The target was a DUF4189 domain-containing protein from Oligoflexus.

Target sequence: MLLLMKRTCRFCLLGMLLCANQVHAAQWGVIASTYDTLREFSVVGDGTLTETLQEAIQICRKKRPGQDCFAVAAVQDGCLAWAVDRRGHYGWAQLKGSRLNTEAMATMERKAVEQCLQDPESGRCRVVKTICTDDPVL

Starting minibinder sequence: MTVRATLSDDGIVEIEVDDKKLAVPLSPASTSPRYRFGISFADDDGNEETNVFIRKDGDRVTATVSVYSSDSDDPKKYIIEL

Predicted starting complex, target first:
């Protein structure tokens, strides 16, 4: 049983390795936010950056009608962290790779807070959203 | 390496880094006095990572493009007034 599964995996990898690696579609992760209240919305998509930005902004506008929405940050095939305070300051950081590297994830989240704290008038900054392009689809 | 950025009258920043072209719509931010946006992507050839930071401060819009490679500790940085 176990040996058959391993051989099947190796056979599939050997037969399809070159083709599978060449067909990888880039994925974009985008965070959008309301400008004044800093309420965040995120999208992961396999379309263009522009399409993914527009979708994130459209979700923000639908959920927060009458508020100004903007795209905050985007990453290709990676992760984003979004940190805010209660005074209108924010920061983000990105990571190439996946959520499985927990030390890199923690470092990314720390960097997002550090960017949020760069303004001398910043309050207590904290990460309020972290997304990765390899997160499960809802 | 070719790095270009332009801002259209429609509020779209078009960014070109070698053979990669990106379009960033700034239209929601055009009504705001300040706007910051960050993009991160890698090229197909390996370990080059490109970060684009777009900042709007009143009527002034700038794009800062930083290219990090495994061969150098310092990024190549391009600052473009739009």
């Amino acid at each position: 049983m176990l040996l058959l599964m391993k051989r099947t995996c190796r056979f599939c990898l050997l037969g399809m390795l070159l083709c599978a690696n060449q067909v990888h579609a880039a994925q974009w992760g985008v965070i959008a936010s309301t400008y004044d209240t800093l309420r965040e919305f995120s999208v992961v998509g396999d379309g263009t950056l522009t399409e993914t930005l527009q979708e994130a902004i459209q979700i923000c506008r639908k959920k927060r009608p009458g508020q100004d929405c903007f795209a905050v940050a985007a990453v290709q095939d990676g992760c984003l962290a979004w940190a805010v305070d209660r005074r209108g300051h924010y920061g983000w950081a990105q990571l190439k790779g996946s959520r499985l590297n927990t030390e890199a994830m923690a470092t990314m989240e720390r960097k997002a807070v550090e960017q949020c704290l760069q303004d001398p008038e910043s309050g207590r900054c904290r990460v309020v959203k972290t997304i990765c392009t390899d997160d499960p689809v809802l | 390496m070719t790095v270009r950025a332009t801002l259209s009258d429609d509020g779209i920043v078009e960014i070109e880094v070698d053979d990669k072209k990106l379009a960033v719509p700034l239209s929601p931010a055009s009504t705001s006095p300040r706007y910051r946006f960050g993009i991160s992507f890698a090229d197909d050839d390996g370990n080059e990572e490109t970060n684009v930071f777009i900042r709007k401060d009143g009527d002034r819009v700038t794009a800062t493009v930083s290219v990090y490679s495994s061969d150098s500790d310092d990024p190549k940085k391009y600052i473009i007034e739009l």

All structures and outcomes here were computed, and none was measured in an experiment.

## Mutant 1: p.Pro28Thr

Binder Pro28, in a loop, only grazed target Arg61. With p.Pro28Thr applied, predicted binding was greatly enhanced over the starting design, and the mutation was carried forward.

Thr28 packed against the target's helical Leu53 and Ile57 and formed a backbone hydrogen bond with its Ala71. Unlike proline, threonine has a backbone NH, and its methyl group suits a nonpolar surface. Both features probably helped seat the loop.

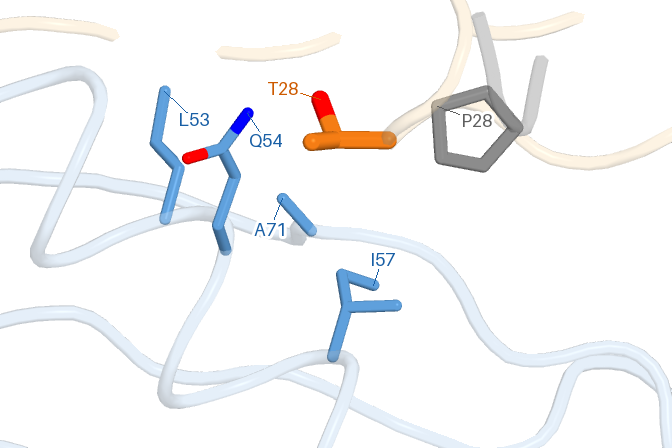
p.Pro28Thr, with the old binder overlaid on the new pose, showing the old side chain in gray, the new in orange, and target Leu53, Gln54, Ile57 and Ala71 in blue. Each close-up shows one of several predicted models, with close polar atoms joined by dashes; the description keeps to bonds found in a majority of the models.

## Mutant 2: p.Ser32Ile

Binder Ser32, in the same loop, packed against and hydrogen-bonded to target Tyr35. The p.Ser32Ile variant was predicted to bind more weakly than the best design so far.

Ile32 lay against target Tyr35 and Asp68 but had no hydroxyl for hydrogen bonding. Binder Thr28 also lost its backbone bond to target Ala71, suggesting that the bulkier residue displaced the loop.

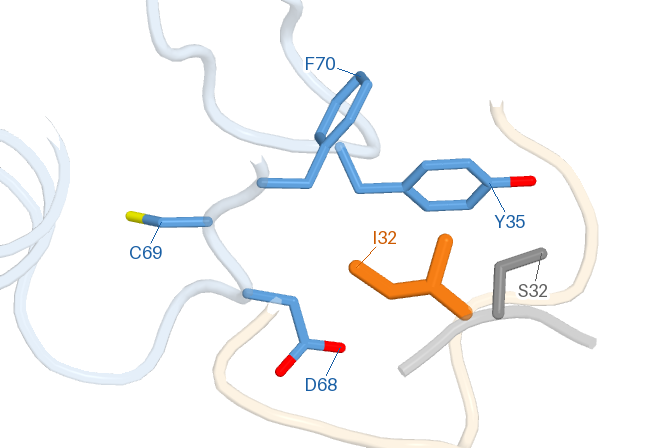
p.Ser32Ile beside target Tyr35, Asp68, Cys69 and Phe70.

## Mutant 3: p.Thr28Ser

Binder Thr28 rested on target Leu53 and Ile57 and bonded to the backbone of Ala71. The modelled p.Thr28Ser interface was much looser than that of the best design so far.

Ser28 made no lasting target contact. Serine retains the hydroxyl and backbone NH, so threonine's methyl group and branched shape were probably what held this position in place.

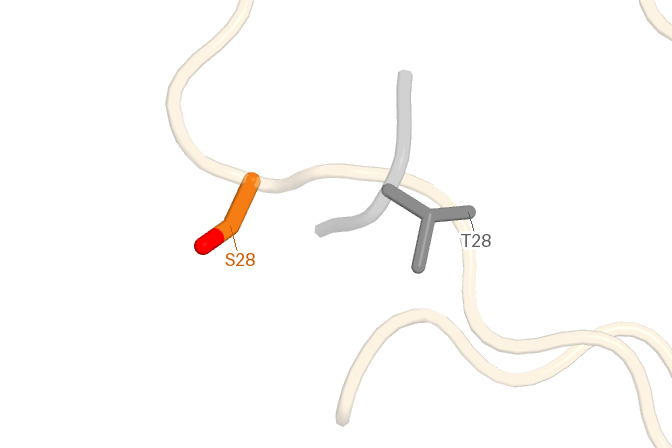
p.Thr28Ser, with the old binder overlaid on the new pose and no target residue near enough to draw.

## Mutant 4: p.Tyr35Arg

The binder's loop residue Tyr35 packed on target Phe70 and hydrogen-bonded to the backbone of Ala71. Against the best design so far, p.Tyr35Arg was computed to be far weaker.

Arg35 touched target Tyr35, Phe70 and Tyr90 and bonded to the backbone of target Tyr35 and Gly88, while binder Arg36 lost its hold on Tyr90. A flexible, charged chain was probably a poor substitute for a ring among these aromatics.

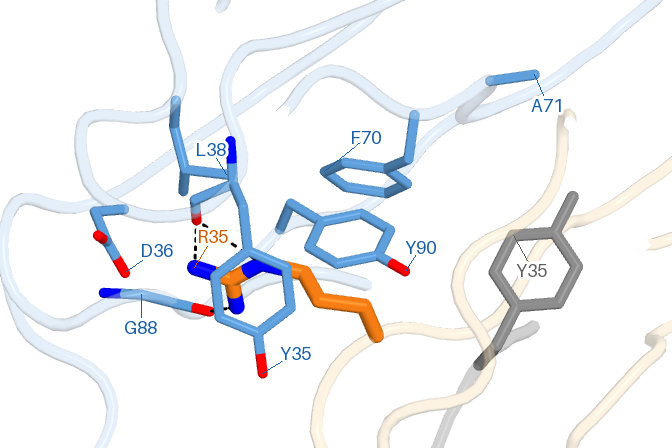
p.Tyr35Arg amid target Tyr35, Leu38, Phe70, Gly88 and Tyr90.

## Mutant 5: p.Ala29Val

Binder Ala29, in the loop, brushed target Asp68, Cys69 and Phe70. The p.Ala29Val variant was predicted to bind much better, and it became the best design so far.

Val29 itself only skimmed target Phe70, so its own contacts did not explain the gain. Binder Ser30 and Thr31, however, switched their hydrogen bonds from target Asp68 to target Tyr35. Valine may have favored a better-fitting loop shape.

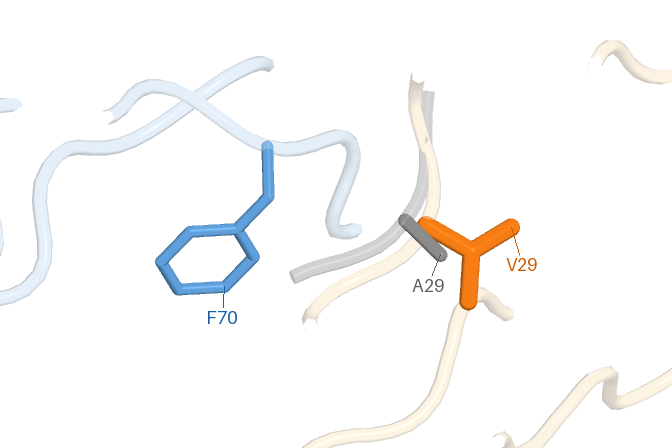
p.Ala29Val near target Phe70.

## Mutant 6: p.Tyr35Ala

Binder Tyr35 now nestled among target Tyr35, Leu38, Phe70 and Tyr90. With p.Tyr35Ala applied, predicted binding was sharply reduced.

Ala35 scarcely reached target Phe70 and Tyr90, and binder Ser30 and Thr31 lost their hydrogen bonds to target Tyr35. Removing the ring probably left the hydrophobic patch unfilled and the loop unsupported.

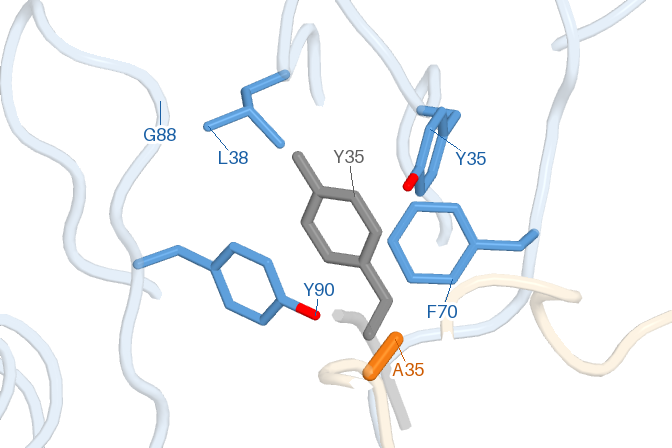
p.Tyr35Ala with target Tyr35, Leu38, Phe70, Gly88 and Tyr90.

## Mutant 7: p.Ser30Asn

Binder Ser30 hydrogen-bonded to target Tyr35 and packed against both that ring and Phe70. The p.Ser30Asn variant was expected to bind far more weakly than the best design so far.

Asn30 kept the packing but lost the hydrogen bond, and binder Thr31 lost its bonds to the same tyrosine. The longer amide apparently could not reproduce the geometry of serine's hydroxyl.

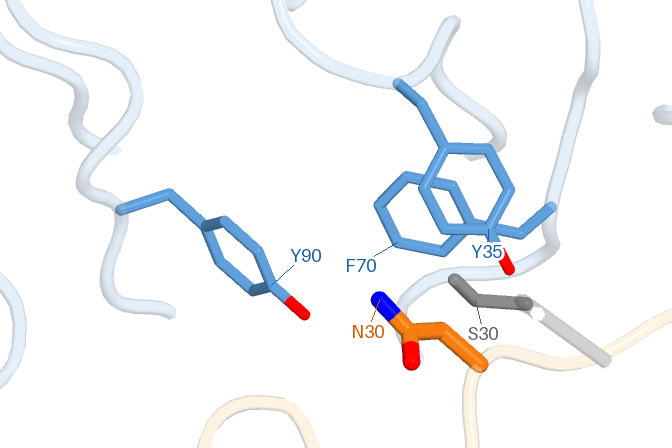
p.Ser30Asn beside target Tyr35, Phe70 and Tyr90.

## Mutant 8: p.Ser40Thr

Binder Ser40, in the fourth strand, paired through its backbone with target Ala74 and Gln76. It also touched target Trp92 and Gln94, hydrogen-bonding to the latter. The modelled p.Ser40Thr interface was looser than that of the best design so far.

Thr40 kept the pairing and packed on target Val75 and Gln94, but lost the Trp92 contact and the Gln94 hydrogen bond. Branching next to the backbone may have turned the hydroxyl away from its partner.

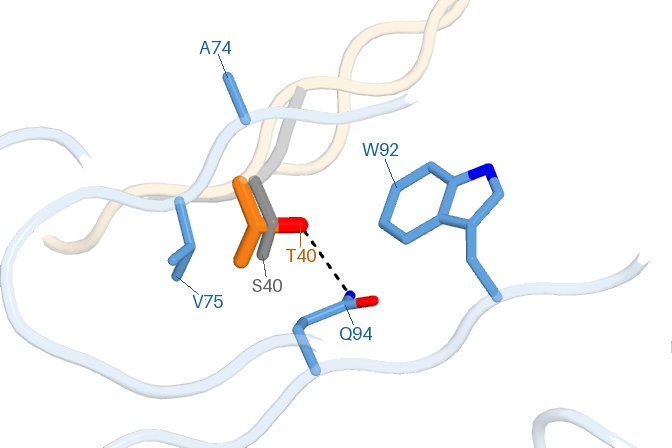
p.Ser40Thr with target Ala74, Val75, Trp92 and Gln94.

## Mutant 9: p.Phe37Arg

Binder Phe37, in the same strand, packed on target Leu53 and the stretch from Ala71 to Ala74. Compared with the best design so far, p.Phe37Arg was computed to be much weaker.

Arg37 left that site and only grazed target Phe70 and Tyr90. The nonpolar surface between helix and strand offered nothing to balance a charge, so a central hydrophobic anchor was probably lost.

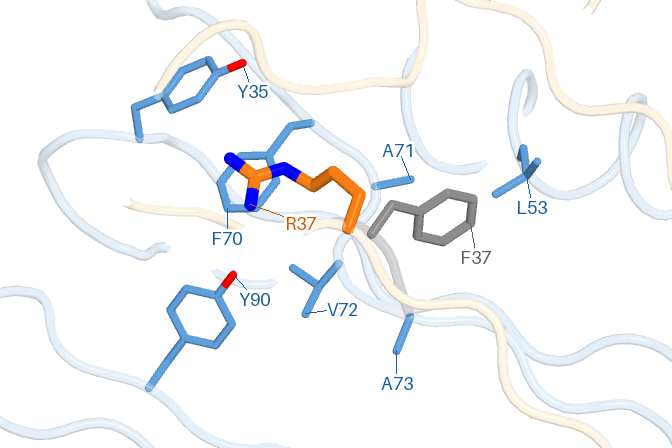
p.Phe37Arg with target Leu53, Phe70, Ala71, Val72, Ala73 and Tyr90.

## Mutant 10: p.Gly38Ser

Binder Gly38 formed backbone hydrogen bonds with target Val72 and Ala74. The p.Gly38Ser variant was predicted to bind about as well as the best design so far, and it was not kept.

Ser38 preserved the pairing and touched target Trp92, while binder Ser40 lost contact with that ring. A small side chain seemed to fit, perhaps merely trading one contact for another.

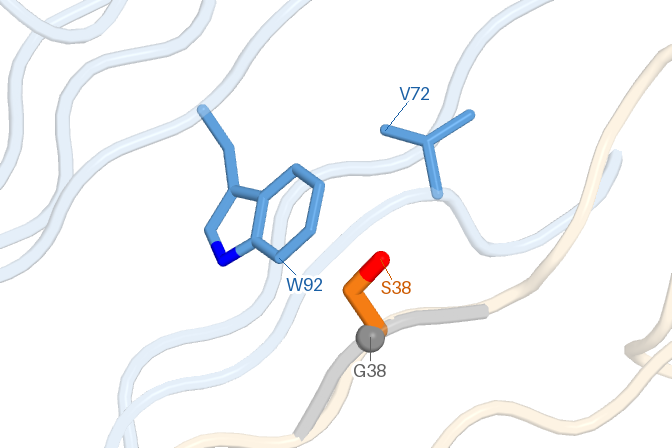
p.Gly38Ser near target Val72 and Trp92.

## Mutant 11: p.Pro25Asn

Binder Pro25, in the third strand, lay against Thr50 of the target helix. With p.Pro25Asn applied, predicted binding was greatly reduced.

Asn25 found no stable partner, and binder Arg34 lost its backbone bond to target Tyr90. Proline probably supplied both a compact nonpolar surface and rigidity just ahead of the binding loop.

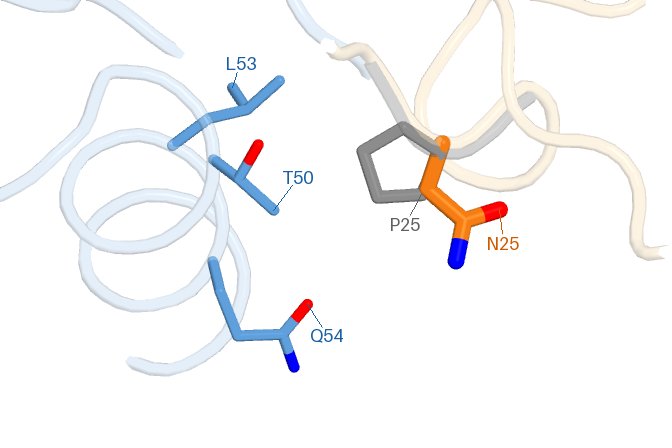
p.Pro25Asn beside target Thr50, Leu53 and Gln54.

## Mutant 12: p.Arg36Asp

Binder Arg36, at the loop's end, packed on target Tyr90 and hydrogen-bonded to it through its own backbone. The p.Arg36Asp variant was expected to bind more weakly than the best design so far.

Asp36 retained the backbone bond but not the packing. Arginine's long, positive side chain can lie along an aromatic ring, whereas a short carboxylate was probably ill suited to one.

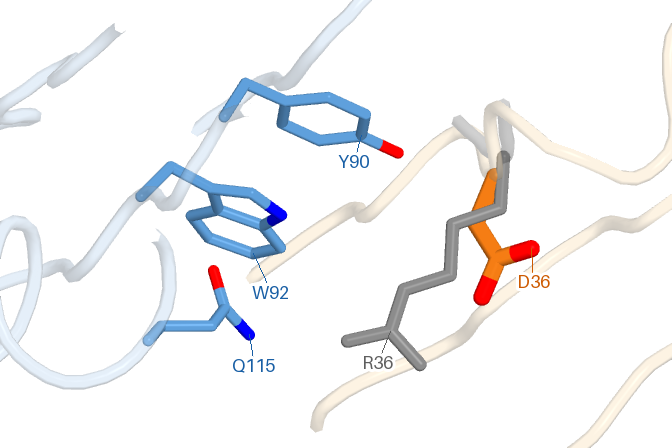
p.Arg36Asp with target Tyr90, Trp92 and Gln115.

## Mutant 13: p.Tyr35Leu

Binder Tyr35 occupied the patch formed by target Tyr35, Leu38, Phe70 and Tyr90. The modelled p.Tyr35Leu interface was far looser than that of the best design so far.

Leu35 touched the aromatics but not target Leu38, and binder Arg34 lost contact with target Arg87 and Gly88. Together with the arginine and alanine mutants, this suggested that the site needed tyrosine's broad ring, and that hydrophobicity alone was insufficient.

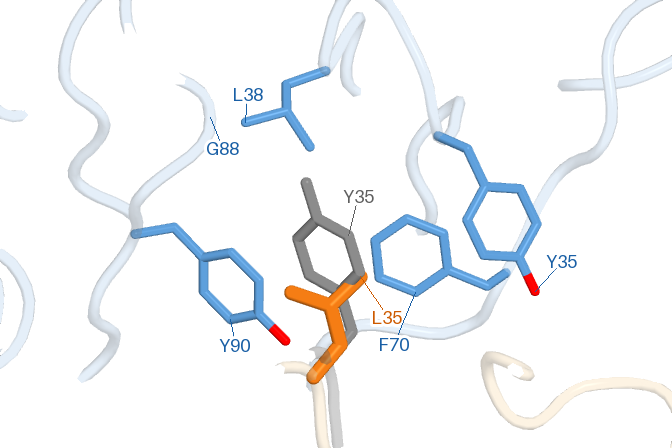
p.Tyr35Leu amid target Tyr35, Leu38, Phe70, Gly88 and Tyr90.

## Mutant 14: p.Phe41Leu

Binder Phe41, in the fourth strand, packed against target Trp28. Relative to the best design so far, p.Phe41Leu was computed to be weaker.

Leu41 made a backbone hydrogen bond to target Lys96 but no longer packed on Trp28, and binder Lys20 lost its bond to target Gln76. The new bond apparently did not repay the lost ring contact.

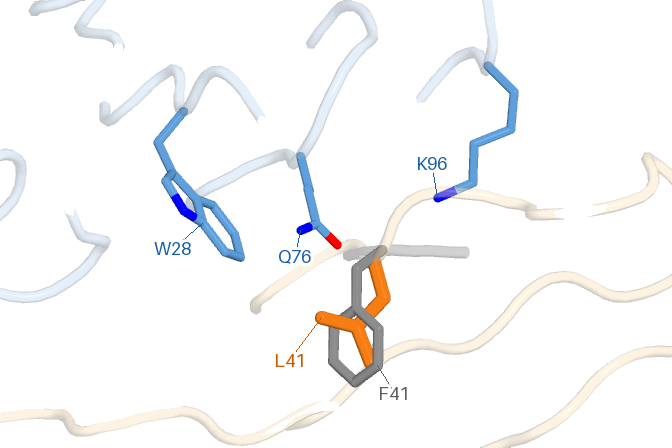
p.Phe41Leu with target Trp28, Gln76 and Lys96.

## Mutant 15: p.Phe41Val

The next mutation also replaced binder Phe41, the partner of target Trp28. The p.Phe41Val variant was predicted to bind worse than the best design so far.

Val41 made only glancing contact with target Trp28 and Gln76, and binder Lys20 again released Gln76. Valine was probably too short to cover the tryptophan.

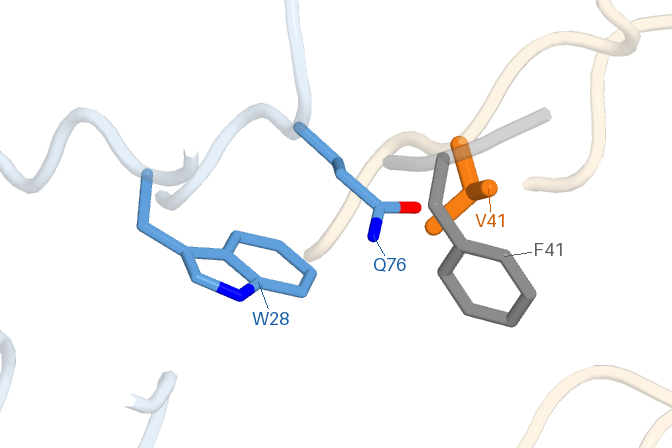
p.Phe41Val near target Trp28 and Gln76.

## Mutant 16: p.Phe41His

Here a different ring replaced that of binder Phe41, which lay on target Trp28. With p.Phe41His applied, predicted binding fell steeply.

His41 barely reached target Trp28, Gln76 and Lys96. Its smaller, polar ring fared worse than either aliphatic residue, suggesting that this site wanted nonpolar character as well as size.

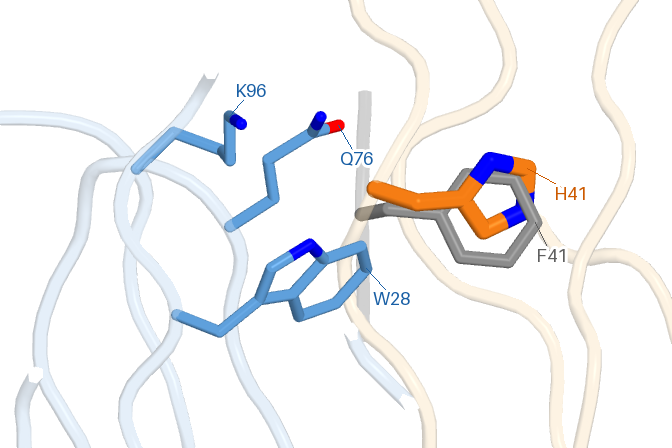
p.Phe41His with target Trp28, Gln76 and Lys96.

## Mutant 17: p.Ser40His

Binder Ser40 paired with target Ala74 and Gln76, touched Trp92, and packed on and hydrogen-bonded to Gln94. The p.Ser40His variant was expected to bind more strongly, and it became the best design so far.

His40 kept all these contacts and added packing on target Val75. Threonine had reached Val75 too, but at the expense of Trp92 and the Gln94 bond. A flat, polar ring probably suited this mixed surface by packing and hydrogen bonding at once.

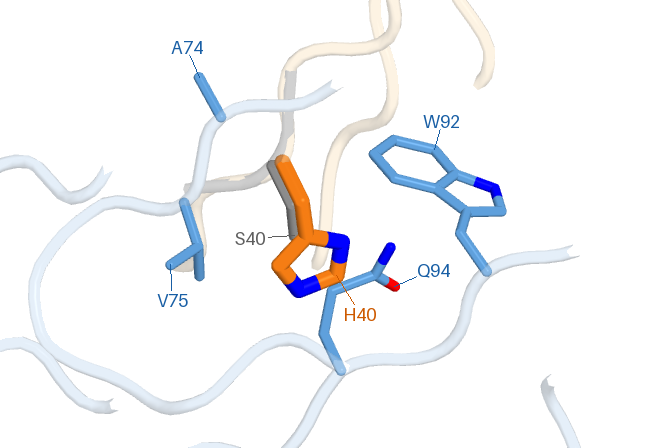
p.Ser40His with target Ala74, Val75, Trp92 and Gln94.

## Mutant 18: p.Ile39Leu

Binder Ile39, in the fourth strand, packed against target Trp28, Leu49 and Ala74. The modelled p.Ile39Leu interface was looser than that of the best design so far.

Leu39 touched the same residues, so its contacts did not explain the drop. Isoleucine's stronger preference for strands may have mattered. Farther away, binder Ser32 lost contact with target Tyr35, and binder Arg36 stopped packing on target Tyr90.

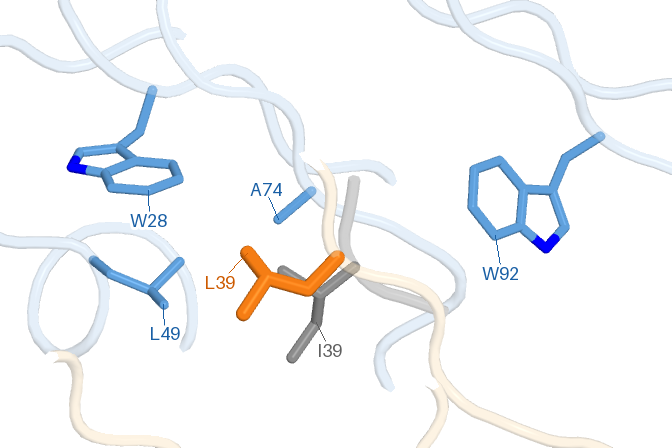
p.Ile39Leu with target Trp28, Leu49, Ala74 and Trp92.

## The final design

The best design overall was p.Pro28Thr+p.Ala29Val+p.Ser40His. Its interface was modelled with confidence, and it was predicted to bind far better than the starting design.

Final sequence: MTVRATLSDDGIVEIEVDDKKLAVPLSTVSTSPRYRFGIHFADDDGNEETNVFIRKDGDRVTATVSVYSSDSDDPKKYIIEL

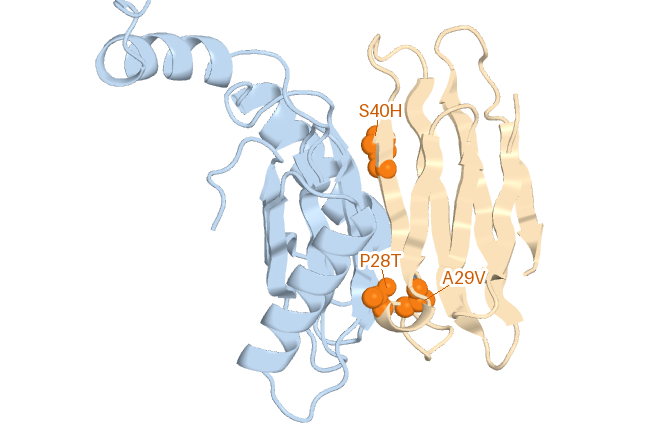
The final complex, with the target in pale blue, the binder in pale orange and the side chains that differ from the start as orange spheres.

## What the target wants from a binder

The predictions favored a binder strand paired, through positions 38 and 40, with the backbone of target Val72, Ala74 and Gln76. Its nonpolar side chains flanked that pairing: Phe37 against target Leu53 and Ala71 to Ala74, Ile39 against target Trp28 and Leu49, and Phe41 on Trp28. Binder position 38 accepted glycine or serine, and position 40 did best with histidine, which spanned target Val75, Trp92 and Gln94.

Ahead of that strand, the predictions favored binder Pro25 and Thr28 against the target helix, and Val29, probably for loop shape. They also favored small hydroxyl side chains at binder positions 30 and 32 beside target Tyr35, the binder's own Tyr35 among the target's aromatics, and Arg36 along target Tyr90.

The changes to avoid, by these predictions, were charge at binder positions 35 and 37, a short acid at 36, smaller or more polar replacements for the rings at 35 and 41, and bulkier residues at 30 and 32. Even conservative swaps, such as serine at 28, leucine at 39 or threonine at 40, weakened predicted binding.